Client: The target is a Paenibacillus larvae protein containing an RNA polymerase sigma factor 70 region 4 type 2 domain. Its sequence is: MEEQIRNDILHQAINQLKPKYRQIIIEFYFQEKPYKEIAQRLGLSQQALAQTLFRARKKLLHYFSKKWGRQTP

The starting antibody Fv is: VH: EVQLVQSGGGLVQPGRSLRLSCTASGFTSSKSYVSWVRQAPGKGLEWVGFIRNKANGGTTEYAASVKGRFTISRDDSKSIAYLQMNSLKTEDTAVYYCTRLDDDIFYWGQGTLVTVSS VL: DVVMTQSPLSLPVTPGEPASISCRSSQSLLRRIFSLRFDWYLQKPGQSPQLLIYLEVVRLSGVPDRFSGSGSGTDFTLKISRVEAEDVGVYYCMQGFYDPPITFGPGTKVDIK

Where does it sit?

Consultant: Against the target's helices. CDR-L1 covers a hydrophobic patch of Leu10, Leu60, Leu61 and Phe64, while CDR-L2 meets Tyr35, Ala50 and Phe54. All structures and binding effects here are computed, not measured. Binder residues carry VH or VL, and unprefixed residues are the target's. Numbering runs sequentially along each chain.

Client: What does VL p.Leu30Ala in CDR-L1 do?

Consultant: The modelled interaction is essentially unchanged. Neither side chain holds a steady target contact, so trimming the leucine apparently costs little. The starting design stays.

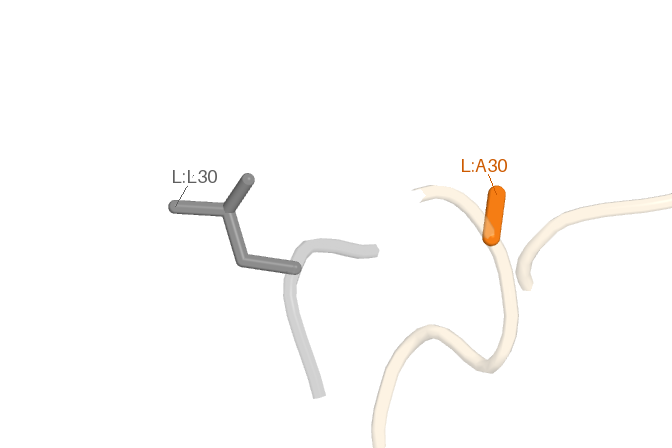
VL p.Leu30Ala, with the old side chain gray and the new orange; target residues, blue in close-ups, are too distant to appear. The close-ups each come from a single predicted structure, whose polar contacts are dashed; the text goes by what most predictions agree on, which may be fewer bonds.

Client: And VL p.Ile33Gln + p.Tyr54Ala, in CDR-L1 and the framework?

Consultant: The pair is predicted to destabilize the complex. VL Ile33 normally rests against Tyr29 and makes a backbone hydrogen bond to Arg57, while VL Tyr54 hydrogen-bonds to Gln51. The mutant cannot be placed reliably, so lost packing or bonding is only a possible cause.

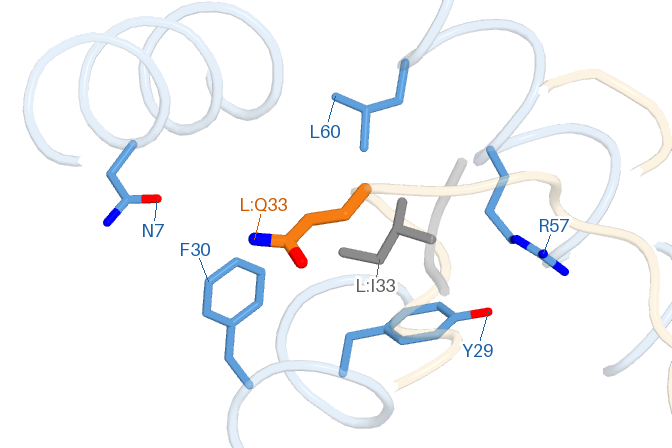
VL p.Ile33Gln, overlaid on the earlier pose, with Tyr29 and Arg57.

Client: What about VL p.Leu36Met + p.Tyr54Glu?

Consultant: Predicted stability stays about level, and neither mutation is kept. A flexible methionine replaces the CDR-L1 leucine lying against Phe54 and Arg57, and an acid replaces Gln51's partner. The pose is uncertain, leaving this tolerance unexplained.

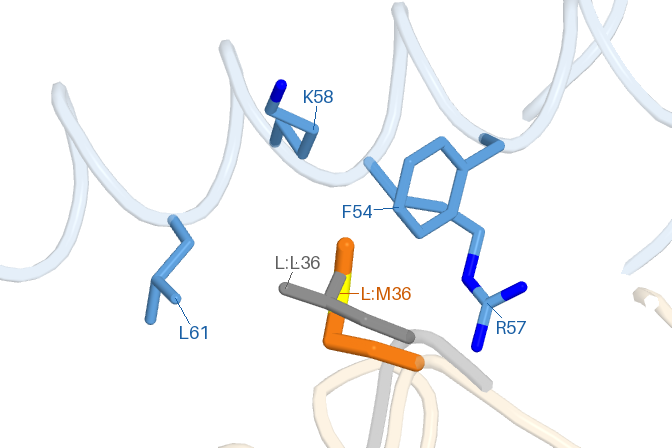
VL p.Leu36Met with Phe54, Arg57, Lys58 and Leu61.

Client: How does VL p.Asp99Gln in CDR-L3 fare?

Consultant: The modelled interaction gets stronger, making this the best design so far. The aspartate has no steady contact, whereas glutamine grazes Leu61, though VH Asp104 loses its packing against Phe54. Removing a charge beside a hydrophobic surface may be what helps.

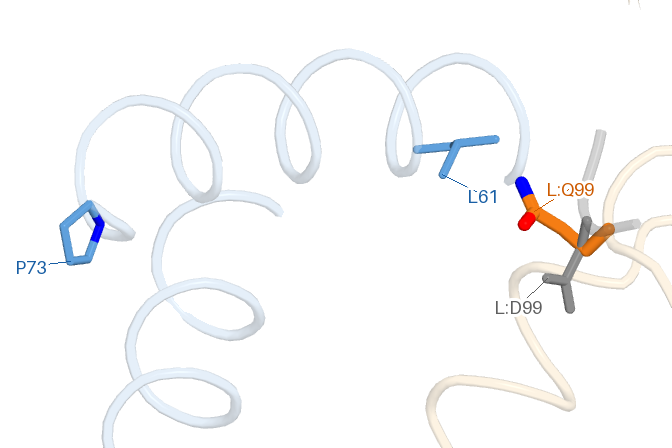
VL p.Asp99Gln with Leu61 and Pro73.

Client: What happens with VL p.Arg32Gly + p.Leu36Phe in CDR-L1?

Consultant: They weaken the modelled interaction. VL position 32 loses its backbone hydrogen bond to Arg57. VL position 36 gains one but gives up packing against Phe54, Arg57 and Lys58. The pose shifts, VL Leu29 leaves Tyr29 and Phe30, and a new salt bridge from VH Asp104 to Lys58 apparently cannot compensate.

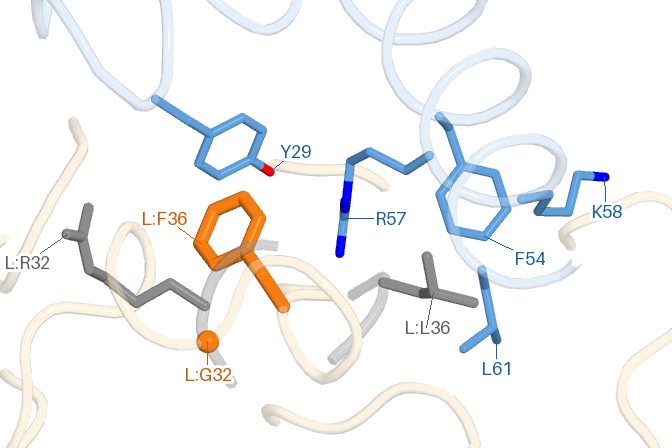
VL p.Arg32Gly + p.Leu36Phe with Tyr29, Phe54, Arg57 and Lys58.

Client: And VH p.Asp104Gly + VL p.Glu56Asp, in CDR-H3 and CDR-L2?

Consultant: These are predicted to destabilize the complex greatly. VH Asp104 only brushes Gln51, but VL Glu56 both leans on and hydrogen-bonds to Tyr35. The shorter aspartate might fall short, although there is no dependable pose and either mutation could be responsible.

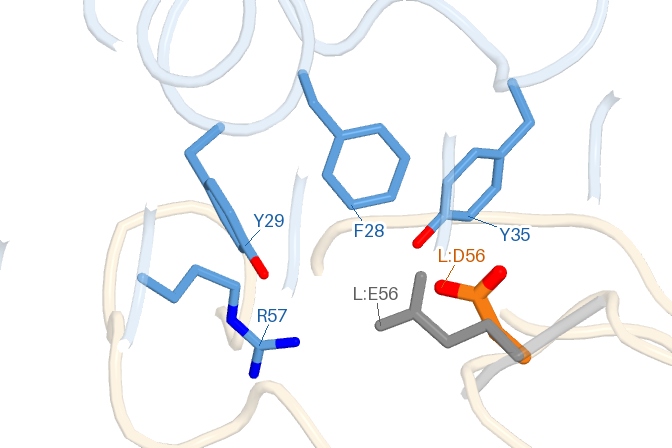
VL p.Glu56Asp, overlaid on the earlier pose, with Tyr35 and Arg57.

Client: What does VH p.Lys31Ser in CDR-H1 do?

Consultant: It leaves the modelled interaction much the same and is not adopted. Neither residue steadily touches the target, which probably explains why the charge is dispensable.

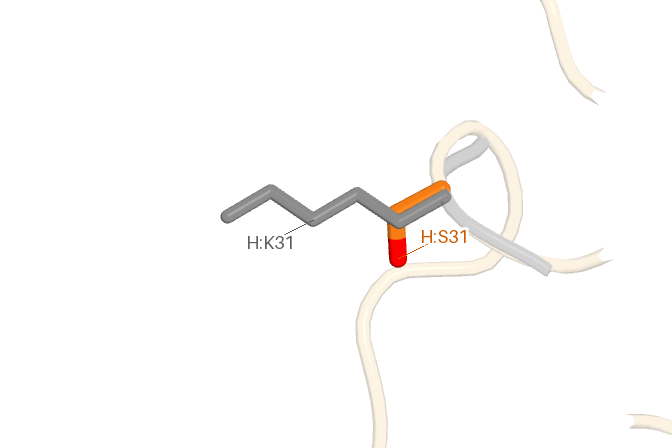
VH p.Lys31Ser, with no target residue near enough to draw.

Client: How about VL p.Leu36Pro + p.Gln99Asp?

Consultant: The modelled interaction gets much weaker. The leucine against Phe54, Arg57 and Lys58 is gone, and an acid replaces the glutamine beside Leu61. Proline may also distort CDR-L1, but the pose is too uncertain to tell.

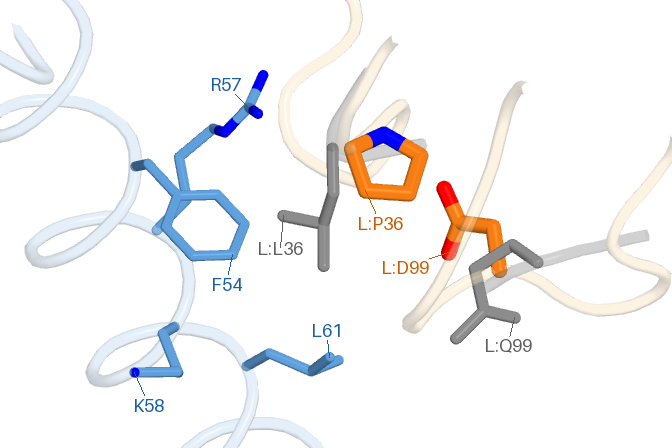
VL p.Leu36Pro + p.Gln99Asp with Phe54, Arg57, Lys58 and Leu61.

Client: And VL p.Tyr54Phe + p.Arg59Phe, in the framework and CDR-L2?

Consultant: This mutant is predicted to destabilize the complex severely. The original residues only skim Gln51 and Gln47, respectively. Phenylalanine cannot hydrogen-bond to these amides through its side chain, but such faint contacts hardly explain the drop, and no reliable pose emerges.

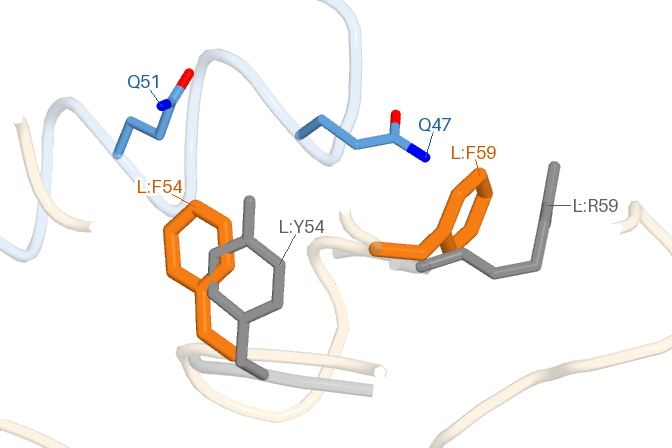
VL p.Tyr54Phe + p.Arg59Phe with Gln47 and Gln51.

Client: What comes of VL p.Leu30Ile + p.Phe38Tyr in CDR-L1?

Consultant: A much stronger modelled interaction, so both join the best design so far. VL Leu30 by now lies against Arg6, Leu10 and Phe64; isoleucine exchanges Phe64 for Asn7. VL Ile33 gains Leu10, VL Phe34 gains Pro73, and VL Gly71 hydrogen-bonds to Tyr35 backbone to backbone, though VL Arg32 loses its bond to Arg57. Neither residue at VL position 38 makes steady contact. Together the mutations may reseat the loop.

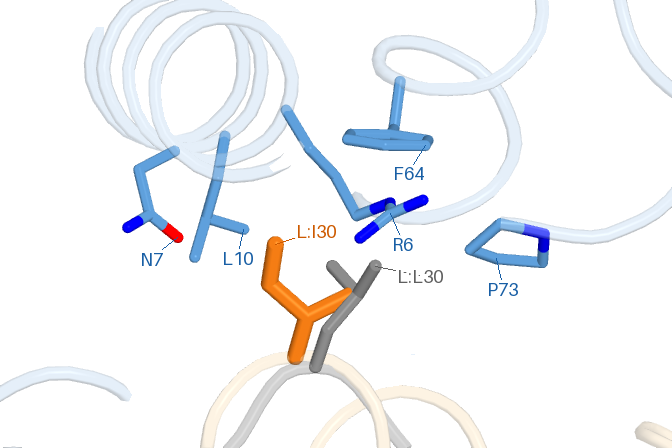
VL p.Leu30Ile with Arg6, Asn7, Leu10 and Phe64.

Client: What about VL p.Tyr38Phe + p.Gln99Glu?

Consultant: The modelled interaction gets far weaker. Glutamate loses the glutamine's light contacts with Leu61, Gln71, Thr72 and Pro73, and VL Phe34 leaves Pro73. That fits an acid being unwelcome here, although the lost tyrosine hydroxyl may contribute.

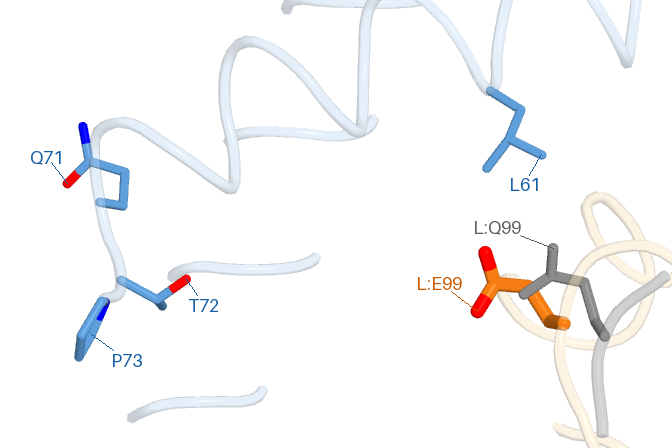
VL p.Gln99Glu with Leu61, Gln71, Thr72 and Pro73.

Client: And VL p.Val57Ile + p.Tyr98Pro, in CDR-L2 and CDR-L3?

Consultant: They are predicted to stabilize the complex greatly, and both carry forward. The larger isoleucine keeps Tyr35 and Gln46 and also reaches Ala50. Proline grazes Leu61, where the tyrosine no longer has steady contact. VH Arg52 gains a hydrogen bond to Gln71 and VL Ser35 a backbone one to Arg57, while the VL Gly71 bond disappears. Fuller packing may help, but credit belongs to the pair.

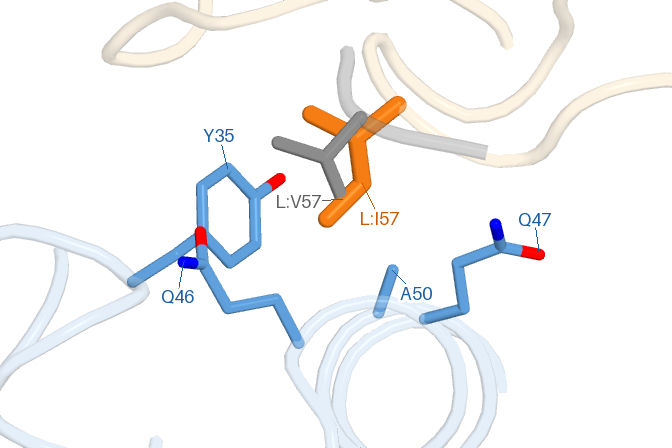
VL p.Val57Ile with Tyr35, Gln46, Gln47 and Ala50.

Client: What does VL p.Tyr38Phe do alone?

Consultant: It makes the modelled interaction weaker. Tyrosine just reaches Arg57, while phenylalanine has no steady contact. CDR-L1 finds new packing, but VH Arg52 and VH Asn56 lose Gln71. The hydroxyl seems to matter, perhaps by positioning the binder.

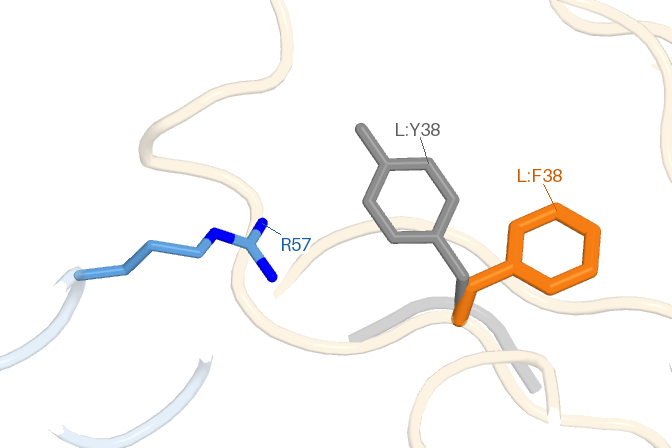
VL p.Tyr38Phe with Arg57.

Client: How does VH p.Arg52Tyr + p.Thr59Tyr in CDR-H2 fare?

Consultant: It is predicted to destabilize the complex. Both original residues hydrogen-bond to Gln71, in a target loop. Those bonds vanish, along with the backbone bond from VH Asn56. VH Tyr59 rests against Gln71, but packing seems a poor substitute for polar partners.

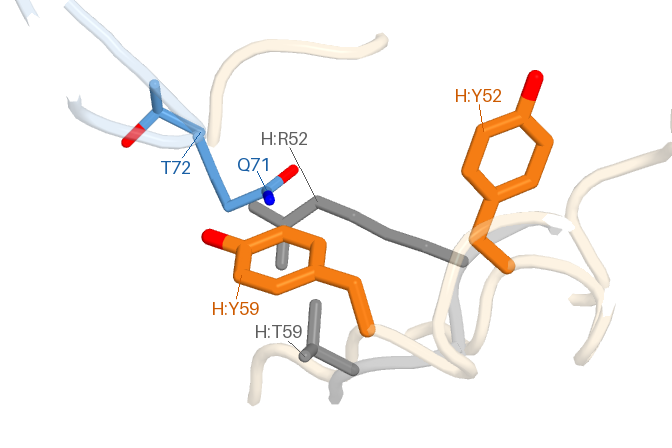
VH p.Arg52Tyr + p.Thr59Tyr with Gln71 and Thr72.

Client: And VL p.Phe34Trp in CDR-L1?

Consultant: The modelled interaction gets much weaker. Phenylalanine nestles among Leu10, Leu60, Leu61, Phe64 and Pro73. Tryptophan loses Leu60 and Pro73, and VH Arg52 and VH Asn56 release Gln71. The larger ring probably cannot seat as deeply.

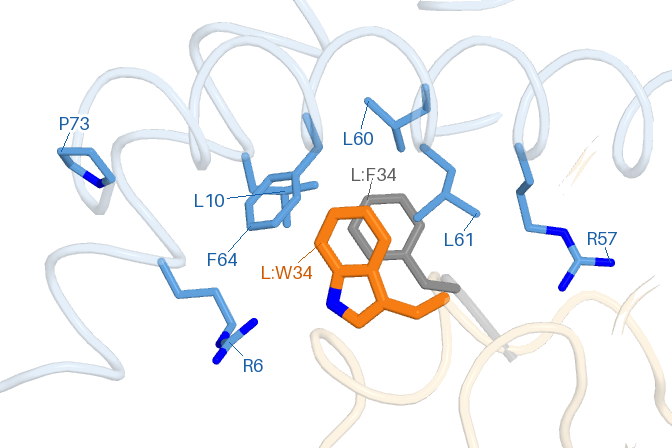
VL p.Phe34Trp with Leu10, Leu60, Leu61, Phe64 and Pro73.

Client: What about VH p.Arg52His + p.Asn56Leu?

Consultant: Together they weaken the modelled interaction. Neither new residue holds Gln71, and VH Thr59 loses its hydrogen bond too. Histidine may lack arginine's reach, or leucine may alter the loop's backbone.

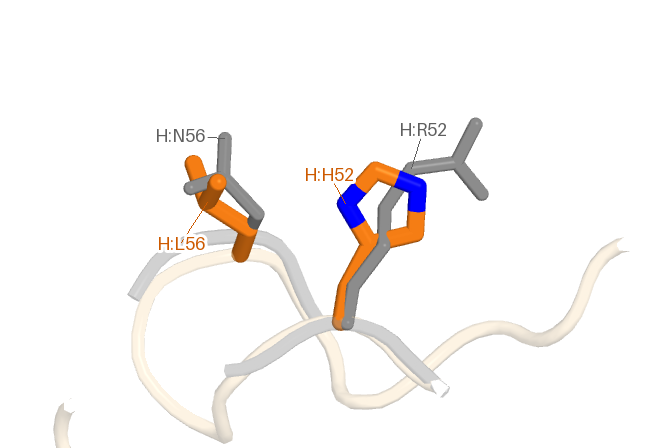
VH p.Arg52His + p.Asn56Leu, with no target residue near enough to draw.

Client: What happens with VL p.Phe34Leu + p.Ile57Val?

Consultant: This pair is predicted to destabilize the complex sharply. Leucine keeps Leu60, Leu61 and Phe64 but misses Leu10 and Pro73, while valine retains only Tyr35. Bonds to Gln71 also break. Both smaller side chains appear to underfill their sites.

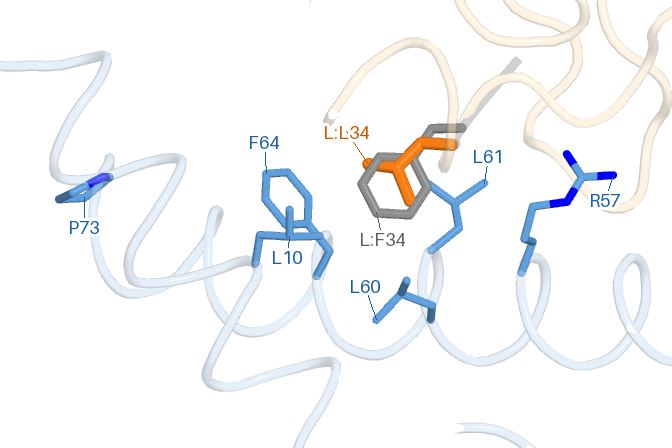
VL p.Phe34Leu with Leu10, Leu60, Leu61, Phe64 and Pro73.

Client: And VL p.Ile30Leu + p.Ile57Val?

Consultant: With both reversions, the modelled interaction gets far weaker. Leucine meets Phe64 instead of Arg6 and Leu10, valine gives up Gln46 and Ala50, and bonds to Gln71 again break. Side-chain shape seems important, though the two effects cannot be separated.

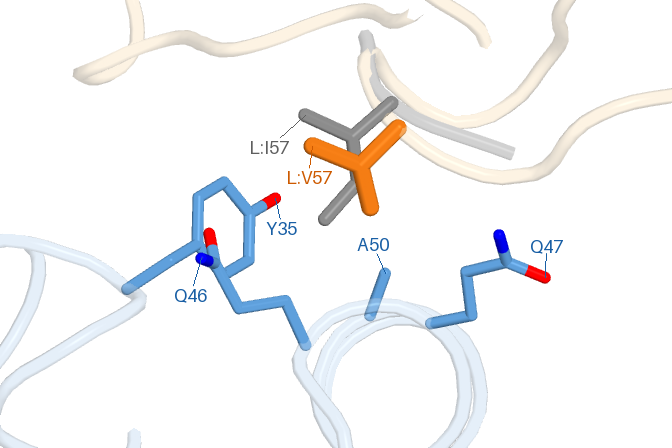
VL p.Ile57Val with Tyr35, Gln46, Gln47 and Ala50.

Client: Which design is best overall?

Consultant: The one carrying VL p.Leu30Ile + p.Phe38Tyr + p.Val57Ile + p.Tyr98Pro + p.Asp99Gln. Its modelled interaction is far stronger than the starting design's, and its interface is confidently predicted. Its sequence is: VH: EVQLVQSGGGLVQPGRSLRLSCTASGFTSSKSYVSWVRQAPGKGLEWVGFIRNKANGGTTEYAASVKGRFTISRDDSKSIAYLQMNSLKTEDTAVYYCTRLDDDIFYWGQGTLVTVSS VL: DVVMTQSPLSLPVTPGEPASISCRSSQSLIRRIFSLRYDWYLQKPGQSPQLLIYLEIVRLSGVPDRFSGSGSGTDFTLKISRVEAEDVGVYYCMQGFPQPPITFGPGTKVDIK

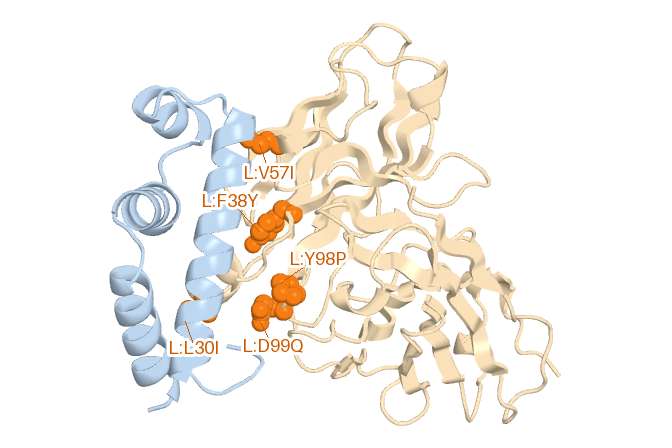
The final complex, with the target pale blue, the binder pale orange and the mutated side chains as orange spheres.

Client: So what does this target want from a binder?

Consultant: The predictions favor closely fitted hydrophobic side chains from VL. Phenylalanine at VL position 34 fills the patch around Leu10 and Leu60, with VL Ile30 and VL Ile33 alongside. VL Leu36 and VL Leu55 cover Phe54, and VL Ile57 spans Tyr35 and Ala50. They also favor VL Tyr38, a neutral VL Gln99 and hydrogen bonds around the packing: CDR-L1 backbone to Arg57, VL Glu56 to Tyr35, and VH Arg52, VH Asn56 and VH Thr59 to Gln71.

They argue against tryptophan at VL position 34 and against removing the VL Tyr38 hydroxyl. An acid at VL position 99 also looks unfavorable. Paired mutations suggest, less certainly, avoiding smaller residues at VL positions 34 and 57, proline or phenylalanine at VL position 36, and aromatic or hydrophobic replacements for Gln71's partners.